# Reshaping a nanobody against an aspartyl protease

The starting design is a 126-residue nanobody, and the prediction finds no settled way for it to sit on its target, an aspartyl protease.

Target sequence: MGTFYIEIGLGDEQGSNWRTLDALVDTGASTTSLPASVLQELGVRPLSTERFRFAQGEVRELPVGYTWIRFAGKEVITQVIFNAEGTSPLLGALALEAAYMAVDPVGQRLIPVEGFLM

Starting nanobody: QVQLVESGGGLVQAGDSLRLSCAASGRTSSLHAMAWFRQAPGKEREFVAAIRLRSGSTYYADSVRGRFTISKDNAKNTVNLRMNSLKSEDTAIYYCAASNLIWIRDYSRLENYNYWGQGTQVTVSS

Modelled complex:
Amino acid sequence: MGTFYIEIGLGDEQGSNWRTLDALVDTGASTTSLPASVLQELGVRPLSTERFRFAQGEVRELPVGYTWIRFAGKEVITQVIFNAEGTSPLLGALALEAAYMAVDPVGQRLIPVEGFLM
Amino acid sequence: QVQLVESGGGLVQAGDSLRLSCAASGRTSSLHAMAWFRQAPGKEREFVAAIRLRSGSTYYADSVRGRFTISKDNAKNTVNLRMNSLKSEDTAIYYCAASNLIWIRDYSRLENYNYWGQGTQVTVSS
């Protein structure tokens, strides 16, 4: 499975203030993961704590919230993980599905797809 | 620590093209964006163009959109500015800048850039 970077916009909960950053597109991850500091700067609230299994089998509890993400000409509200500083931003499968986008692994880009009823 | 060295400036006639290059060296893996700014005599330093280094996304000042192109060469750790259809008002010292900020709100703000080159003069005669 190919991975590649795209620019994403990260918005506050009102969609009024935005930051841009590069995120790694990785369909092996369900939930979009971001440094907690950018989410905190935008005032995004952690609404719950959820358990996540990492590739080496580690399970960690991390705060999650919901906010606006902009990529590939699309804007969606999606779940975001408040992750540790120094971790690379990651655009996960749930955000792609919400935006009706899939990965073209040969072309290493996002392409529009037919979605399910939303 | 990161060092930035600009090259490619010179004297050209209006309507000509010119290509500027900025070579980055040192701890370049910490950089997330690079940009060009310019300063004409008696004026404030102003934003020209920026590029995100991993995604390649680009941003332009309105005054240069459609005429200038910023690009990167990952193999050489360089960022280029191709300037087409040059006008006399493009005359300025052009500065390369780089940012170690993972996220940026406004690419035109000088305070978002941690490293700066010495500048290269571009003069467009009419």
């Amino acid at each position: 499975m190919g991975t590649f970077y795209i620019e994403i916009g990260l918005g506050d909960e009102q969609g009024s203030n935005w930051r841009t950053l590069d995120a790694l597109v990785d369909t092996g991850a369900s939930t979009t993961s971001l440094p907690a500091s950018v989410l905190q700067e935008l005032g995004v609230r952690p609404l719950s704590t959820e358990r996540f299994r990492f590739a080496q089998g580690e399970v960690r509890e991390l705060p999650v919230g919901y906010t606006w993400i902009r990529f590939a000409g699309k804007e969606v509200i999606t779940q975001v993980i408040f992750n540790a500083e120094g971790t690379s931003p990651l655009l996960g499968a749930l955000a792609l599905e919400a935006a009706y986008m899939a990965v073209d692994p040969v072309g290493q880009r996002l392409i529009p797809v037919e979605g399910f009823l939303m | 620590q990161v060092q930035l060295v600009e090259s490619g400036g010179g004297l050209v006639q209006a309507g000509d093209s010119l290509r500027l290059s900025c070579a980055a060296s040192g701890r370049t893996s910490s950089l997330h964006a690079m940009a060009w700014f310019r300063q004409a005599p008696g004026k404030e330093r102003e934003f020209v163009a920026a590029i995100r280094l991993r995604s390649g996304s680009t941003y332009y000042a309105d005054s240069v959109r459609g005429r200038f192109t910023i690009s990167k060469d990952n193999a050489k750790n360089t960022v280029n500015l191709r300037m087409n259809s040059l006008k006399s008002e493009d005359t300025a010292i052009y500065y390369c800048a780089a940012s170690n900020l993972i996220w940026i709100r406004d690419y035109s703000r000088l305070e978002n850039y941690n490293y700066w080159g010495q500048g290269t003069q571009v003069t467009v005669s009419s």

All structures and binding outcomes here are computed, not measured. Residues are numbered sequentially along each chain, without an antibody numbering scheme. Each round makes one or more swaps in the reference, the best design so far, and is judged against it.

## Round 1: I104->S

With I104->S in CDR3, the nanobody is predicted to bind better. Where the start has no reliable placement, S104 now hydrogen-bonds to T20 in a target strand, including a bond between the two backbones. A small polar side chain may make it easier for the loop to lie against that strand. This design becomes the reference.

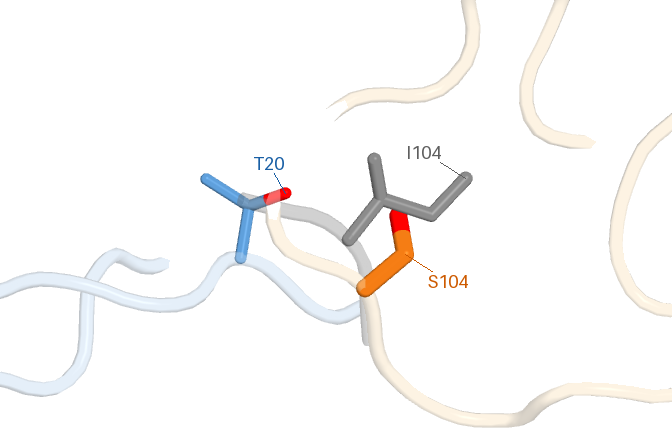
I104->S beside target T20, with the old side chain in gray, the new one in orange and the target in blue. Only one of the repeated predictions is pictured each time, with dashes for its possible hydrogen bonds; only those that persist from model to model count as bonds in the text.

## Round 2: I102->Y

The CDR3 swap I102->Y ranks far worse. I102 rests against target P89, while the tyrosine variant cannot be placed with confidence. The larger ring may be hard to accommodate in the loop as it stands, and the reference is unchanged.

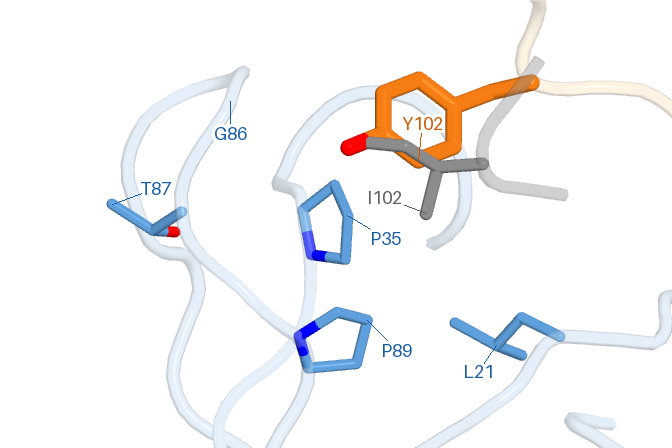
I102->Y laid onto the earlier design's pose, with target L21, P35, G86, T87 and P89.

## Round 3: R54->K + W103->F

Together, R54->K in CDR2 and W103->F in CDR3 come out far behind in the prediction. In the reference, R54 lies against target Y5 and D22, with a backbone hydrogen bond to D22. W103 covers target R19, V38 and E41 and hydrogen-bonds to S37. Both swaps are conservative, yet the variant loses its defined pose. Neither can be blamed alone, and both are dropped.

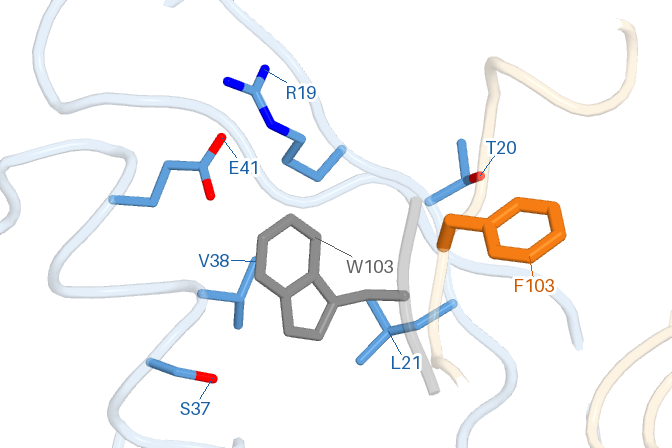
W103->F laid onto the earlier design's pose, with target R19, T20, L21, S37, V38 and E41.

## Round 4: R105->D

Reversing a CDR3 charge with R105->D gives a design that ranks better. R105 presses against target R19, putting two positive charges close together. D105 keeps the contact, so relief of repulsion is the likely gain, even though no salt bridge appears. Elsewhere, binder R54 picks up a hydrogen bond to target S88. The reference now carries S104 and D105.

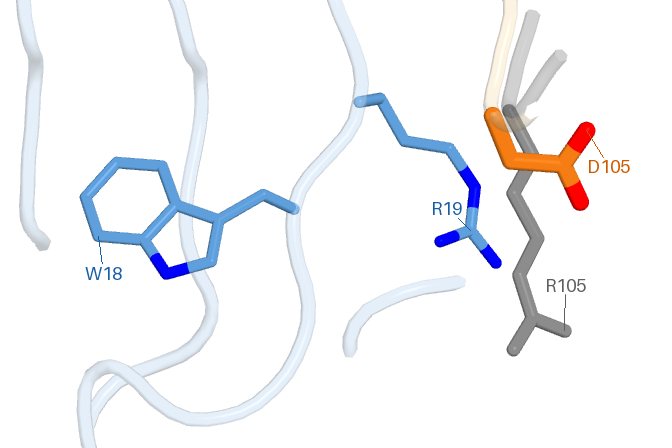
R105->D with target W18 and R19.

## Round 5: R54->S

The R54->S variant is predicted to bind far worse. R54 reaches target Y5, D22 and S88, whereas serine leaves the nanobody without a dependable placement. Serine is probably too short to supply the same packing, so R54 stays.

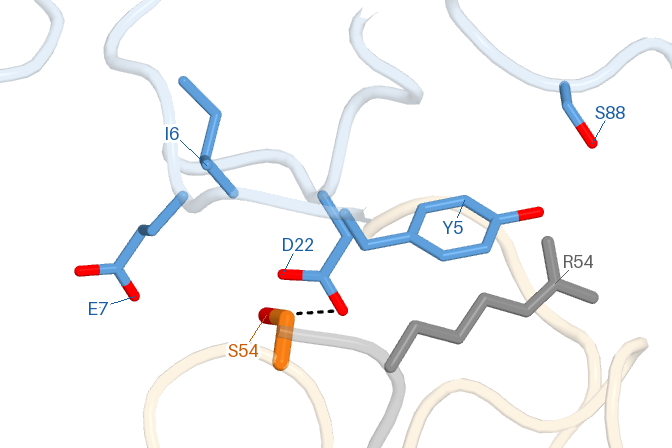
R54->S with target Y5, I6, E7, D22 and S88.

## Round 6: S57->D

In CDR2, S57->D ranks far worse. S57 sits against target E7, and with aspartate no clear pose emerges. A negative charge beside that glutamate would plausibly be repelled, the same kind of conflict that round 4 appears to relieve. The swap is discarded.

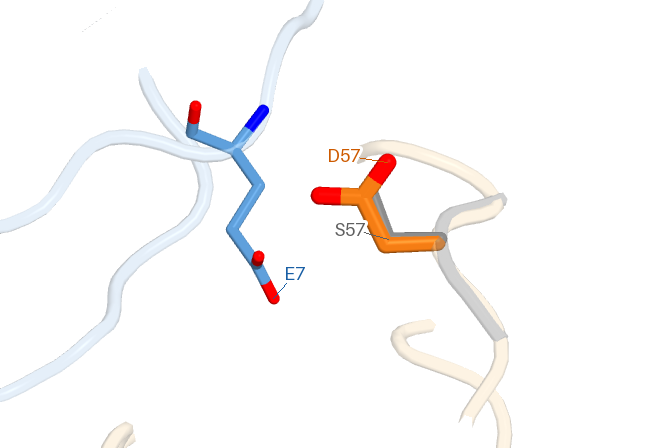
S57->D laid onto the earlier design's pose, beside target E7.

## Round 7: R52->K + R54->M

The CDR2 pair R52->K + R54->M comes out behind in the prediction. R52 contacts target E7, L21 and D22 and forms a salt bridge with D22. K52 bridges to both E7 and D22 but packs only against D22. M54 preserves the contacts with target Y5 and D22 while losing the hydrogen bond to S88.

An extra salt bridge thus does not guarantee a better design. The lost contacts may outweigh it, though the two swaps cannot be separated. Both arginines remain.

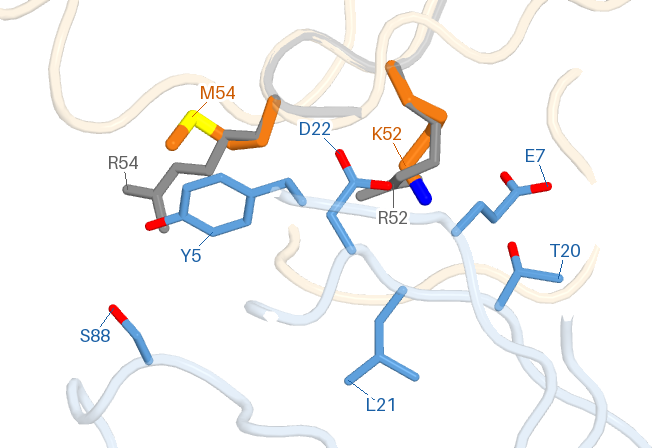
R52->K + R54->M with target Y5, E7, T20, L21, D22 and S88.

## Round 8: S104->L

With S104->L, the design ranks worse. The hydrogen bonds from S104 to target T20 disappear, and leucine only grazes that residue. Binder I102 gains contact with target L21 and V38, and binder W103 with target L10. However, binder S55 loses its packing against target E7, and binder Y107 its hydrogen bond to T20. The added hydrophobic contact apparently fails to repay these losses, and S104 is retained.

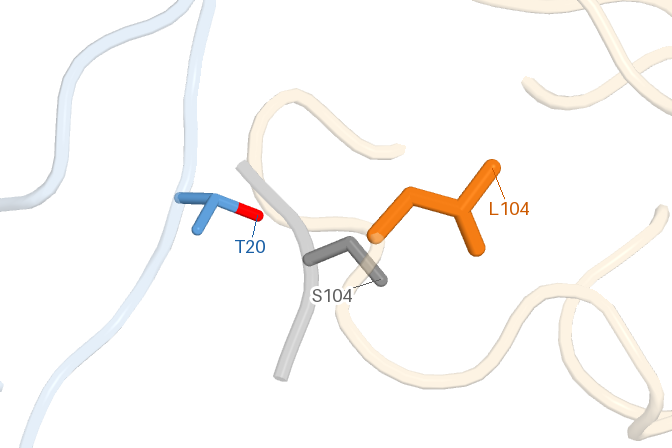
S104->L beside target T20.

## Round 9: S55->M

The CDR2 swap S55->M falls far behind in the prediction. S55 nestles among target Y5, I6, E7 and D22, hydrogen-bonding to D22 through both backbone and side chain. The methionine variant has no convincing pose. Its side chain lacks the hydroxyl and probably needs more room than the site offers, so it is not kept.

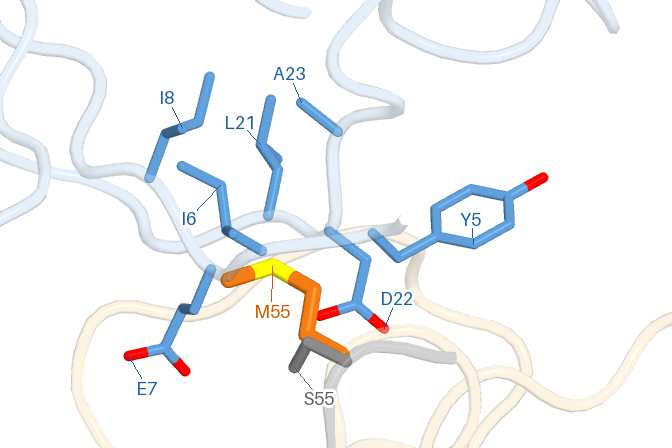
S55->M laid onto the earlier design's pose, with target Y5, I6, E7, I8, L21, D22 and A23.

## Round 10: S104->I

Restoring the starting residue with S104->I, now alongside D105, ranks far worse. I104 makes the same backbone hydrogen bonds to target T20 as serine, so the contacts do not explain the result. Taken with rounds 1 and 8, it suggests that bulky hydrophobic side chains suit this position poorly. The reference keeps serine.

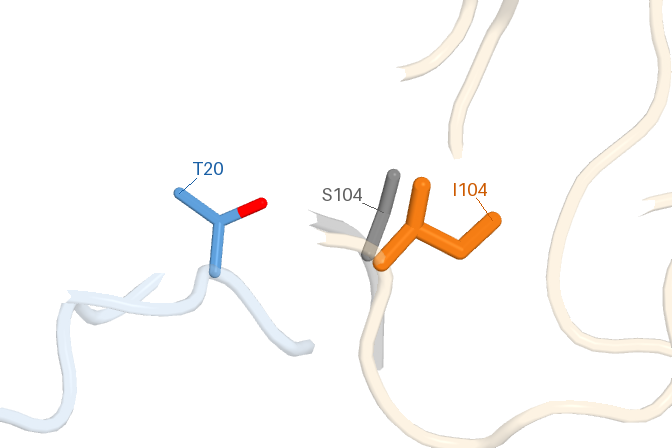
S104->I beside target T20.

## Round 11: S55->Y

A nanobody carrying S55->Y is predicted to bind far worse. The close fit of S55 against target Y5, I6, E7 and D22 gives way to an uncertain placement. Tyrosine has a hydroxyl, but at the far end of a large ring. Since methionine also fares badly, limited space is the likely common cause, and S55 stays.

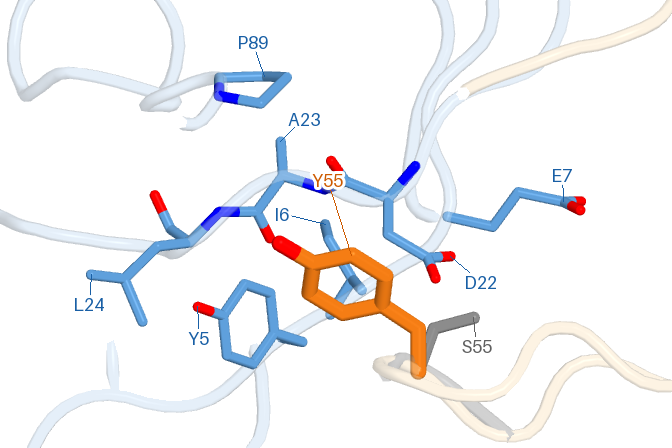
S55->Y laid onto the earlier design's pose, with target Y5, I6, E7, D22, A23, L24 and P89.

## Round 12: S57->N + S104->A

Combining S57->N with S104->A puts the design far behind in the prediction. The reference has S57 against target E7 and S104 bonded to target T20, while the variant finds no settled position. Asparagine adds bulk at one site and alanine removes a hydroxyl at the other. Either or both could be responsible, and neither is carried forward.

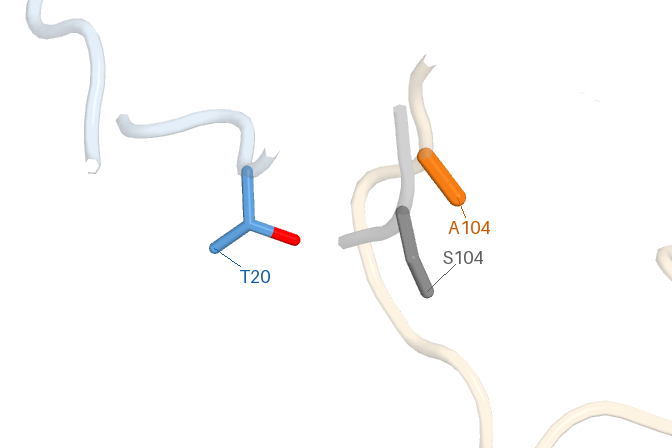
S104->A beside target T20.

## Round 13: S104->Q

The swap S104->Q comes out ahead in the prediction. Q104 keeps the backbone-to-backbone hydrogen bond with target T20, but the other bond to T20 goes, as does the one from binder R54 to target S88. These contacts do not account for the gain, although the result fits a preference for polar residues at 104. The new reference carries Q104 and D105.

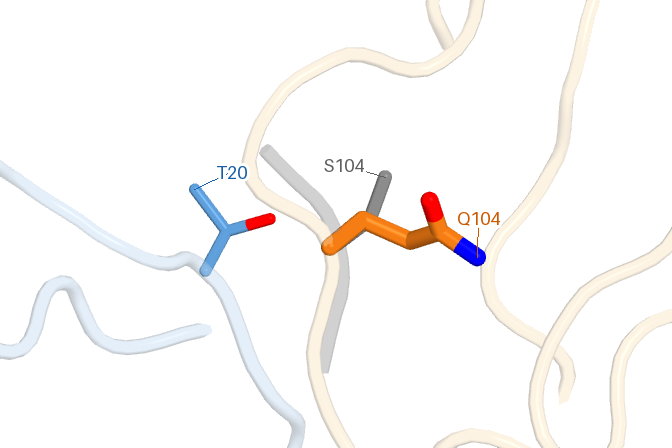
S104->Q beside target T20.

## Round 14: R54->V

With R54->V, the nanobody ranks far worse. R54 lies along target Y5 and D22 and makes a backbone hydrogen bond to D22, but the valine variant cannot be reliably positioned. Short side chains, polar or hydrophobic, seem unable to replace it. Length may not be sufficient either, since lysine and methionine both appear in losing pairs. R54 is kept.

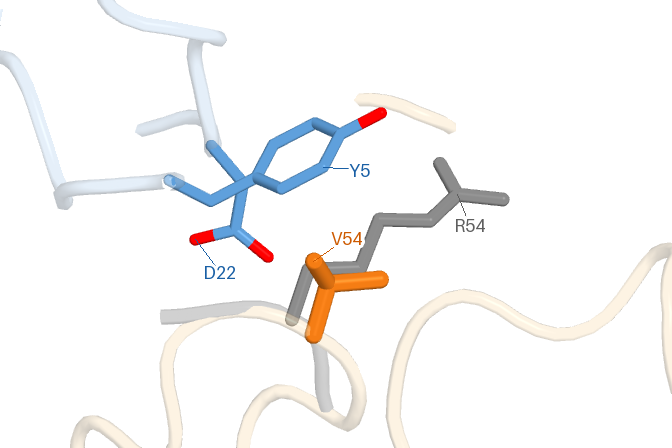
R54->V with target Y5 and D22.

## Round 15: R52->G

The R52->G variant is predicted to bind far worse. Glycine removes the side chain that touches target E7 and L21 and forms the salt bridge with D22, and no clear pose remains. Lost charge pairing and packing are likely causes, perhaps along with a more flexible loop. The reference stands.

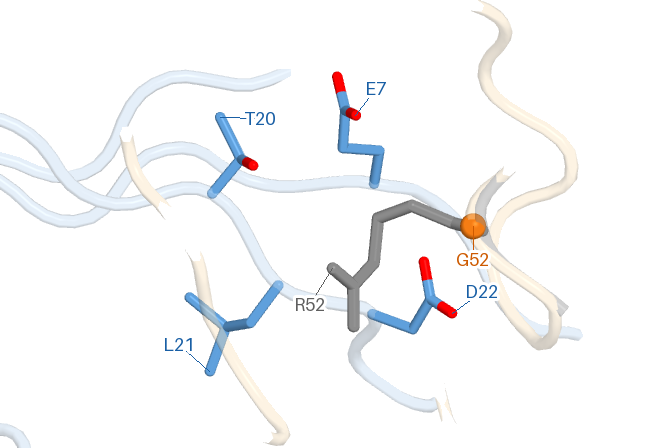
R52->G laid onto the earlier design's pose, with target E7, T20, L21 and D22.

## Round 16: Y107->D

In CDR3, Y107->D comes out far behind in the prediction. Y107 hydrogen-bonds to target T20, while the aspartate variant has no trustworthy placement. Aspartate probably cannot reach as far, and its charge may be unwelcome near target E7. Y107 remains.

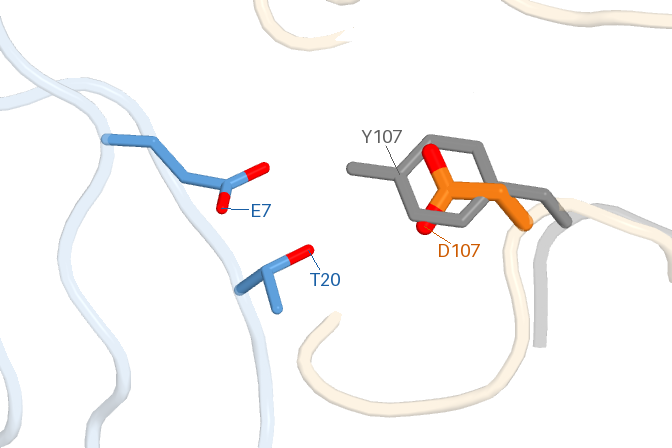
Y107->D laid onto the earlier design's pose, with target E7 and T20.

## Round 17: I102->Y + Q104->S

The pair I102->Y + Q104->S is predicted to bind better and becomes the reference. Where I102 touches target P89, Y102 lies against L21, P35 and V38 and hydrogen-bonds to S37 and the backbone of V38. S104, like Q104, pairs its backbone with that of target T20.

This design differs from the round 4 reference only by Y102 and outranks that design's successor, which supports a benefit from tyrosine. The separate effect of returning to serine beside Y102 is unknown. The design also differs from the round 2 variant only by D105, so the value of tyrosine depends on its context. Perhaps the loop can seat the ring only once the repulsion from target R19 is gone.

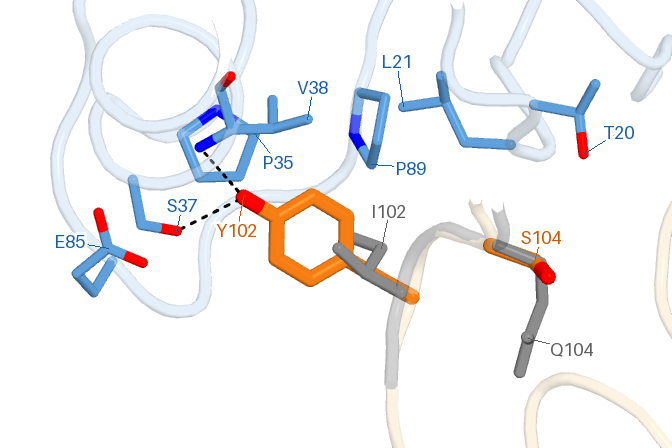
I102->Y + Q104->S with target T20, L21, P35, S37, V38, E85 and P89.

## The resulting design: I102->Y + I104->S + R105->D

The round 17 design is the best overall. It ranks far better than the start, and its interface is predicted with confidence.

Final nanobody: QVQLVESGGGLVQAGDSLRLSCAASGRTSSLHAMAWFRQAPGKEREFVAAIRLRSGSTYYADSVRGRFTISKDNAKNTVNLRMNSLKSEDTAIYYCAASNLYWSDDYSRLENYNYWGQGTQVTVSS

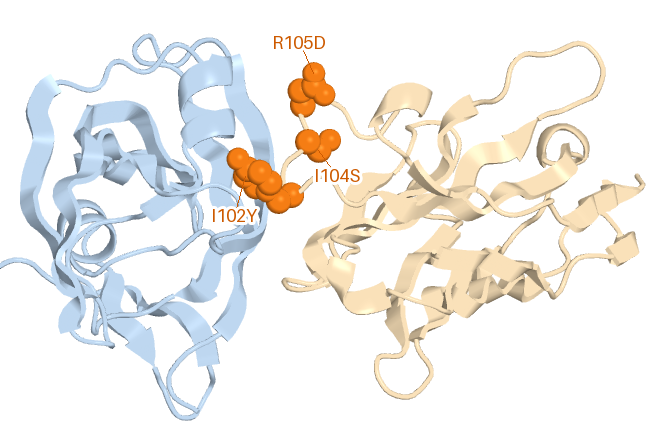
The whole final complex, with the target in pale blue, the binder in pale orange and the side chains that differ from the start as orange spheres.

## What this target wants from a binder

Around target Y5, E7 and D22, the predictions favor a CDR2 that combines long, positive side chains with small, polar ones. Binder R52 supplies the salt bridge to D22, R54 lies against Y5 and D22, and S55 fits closely enough to hydrogen-bond to D22. Binder S57 and Y59 both meet E7, although Y59 is never varied.

In CDR3, they favor aromatic Y102 and W103 against the target helix around V38, with Y102 helping when D105 replaces the arginine beside target R19. Position 104 does best with polar serine or glutamine and a backbone paired with target T20, which binder Y107 also hydrogen-bonds.

The predictions disfavor a positive charge at binder position 105, aspartate at 57 or 107, bulk at 55, large hydrophobic residues at 104, and short side chains at 52 or 54.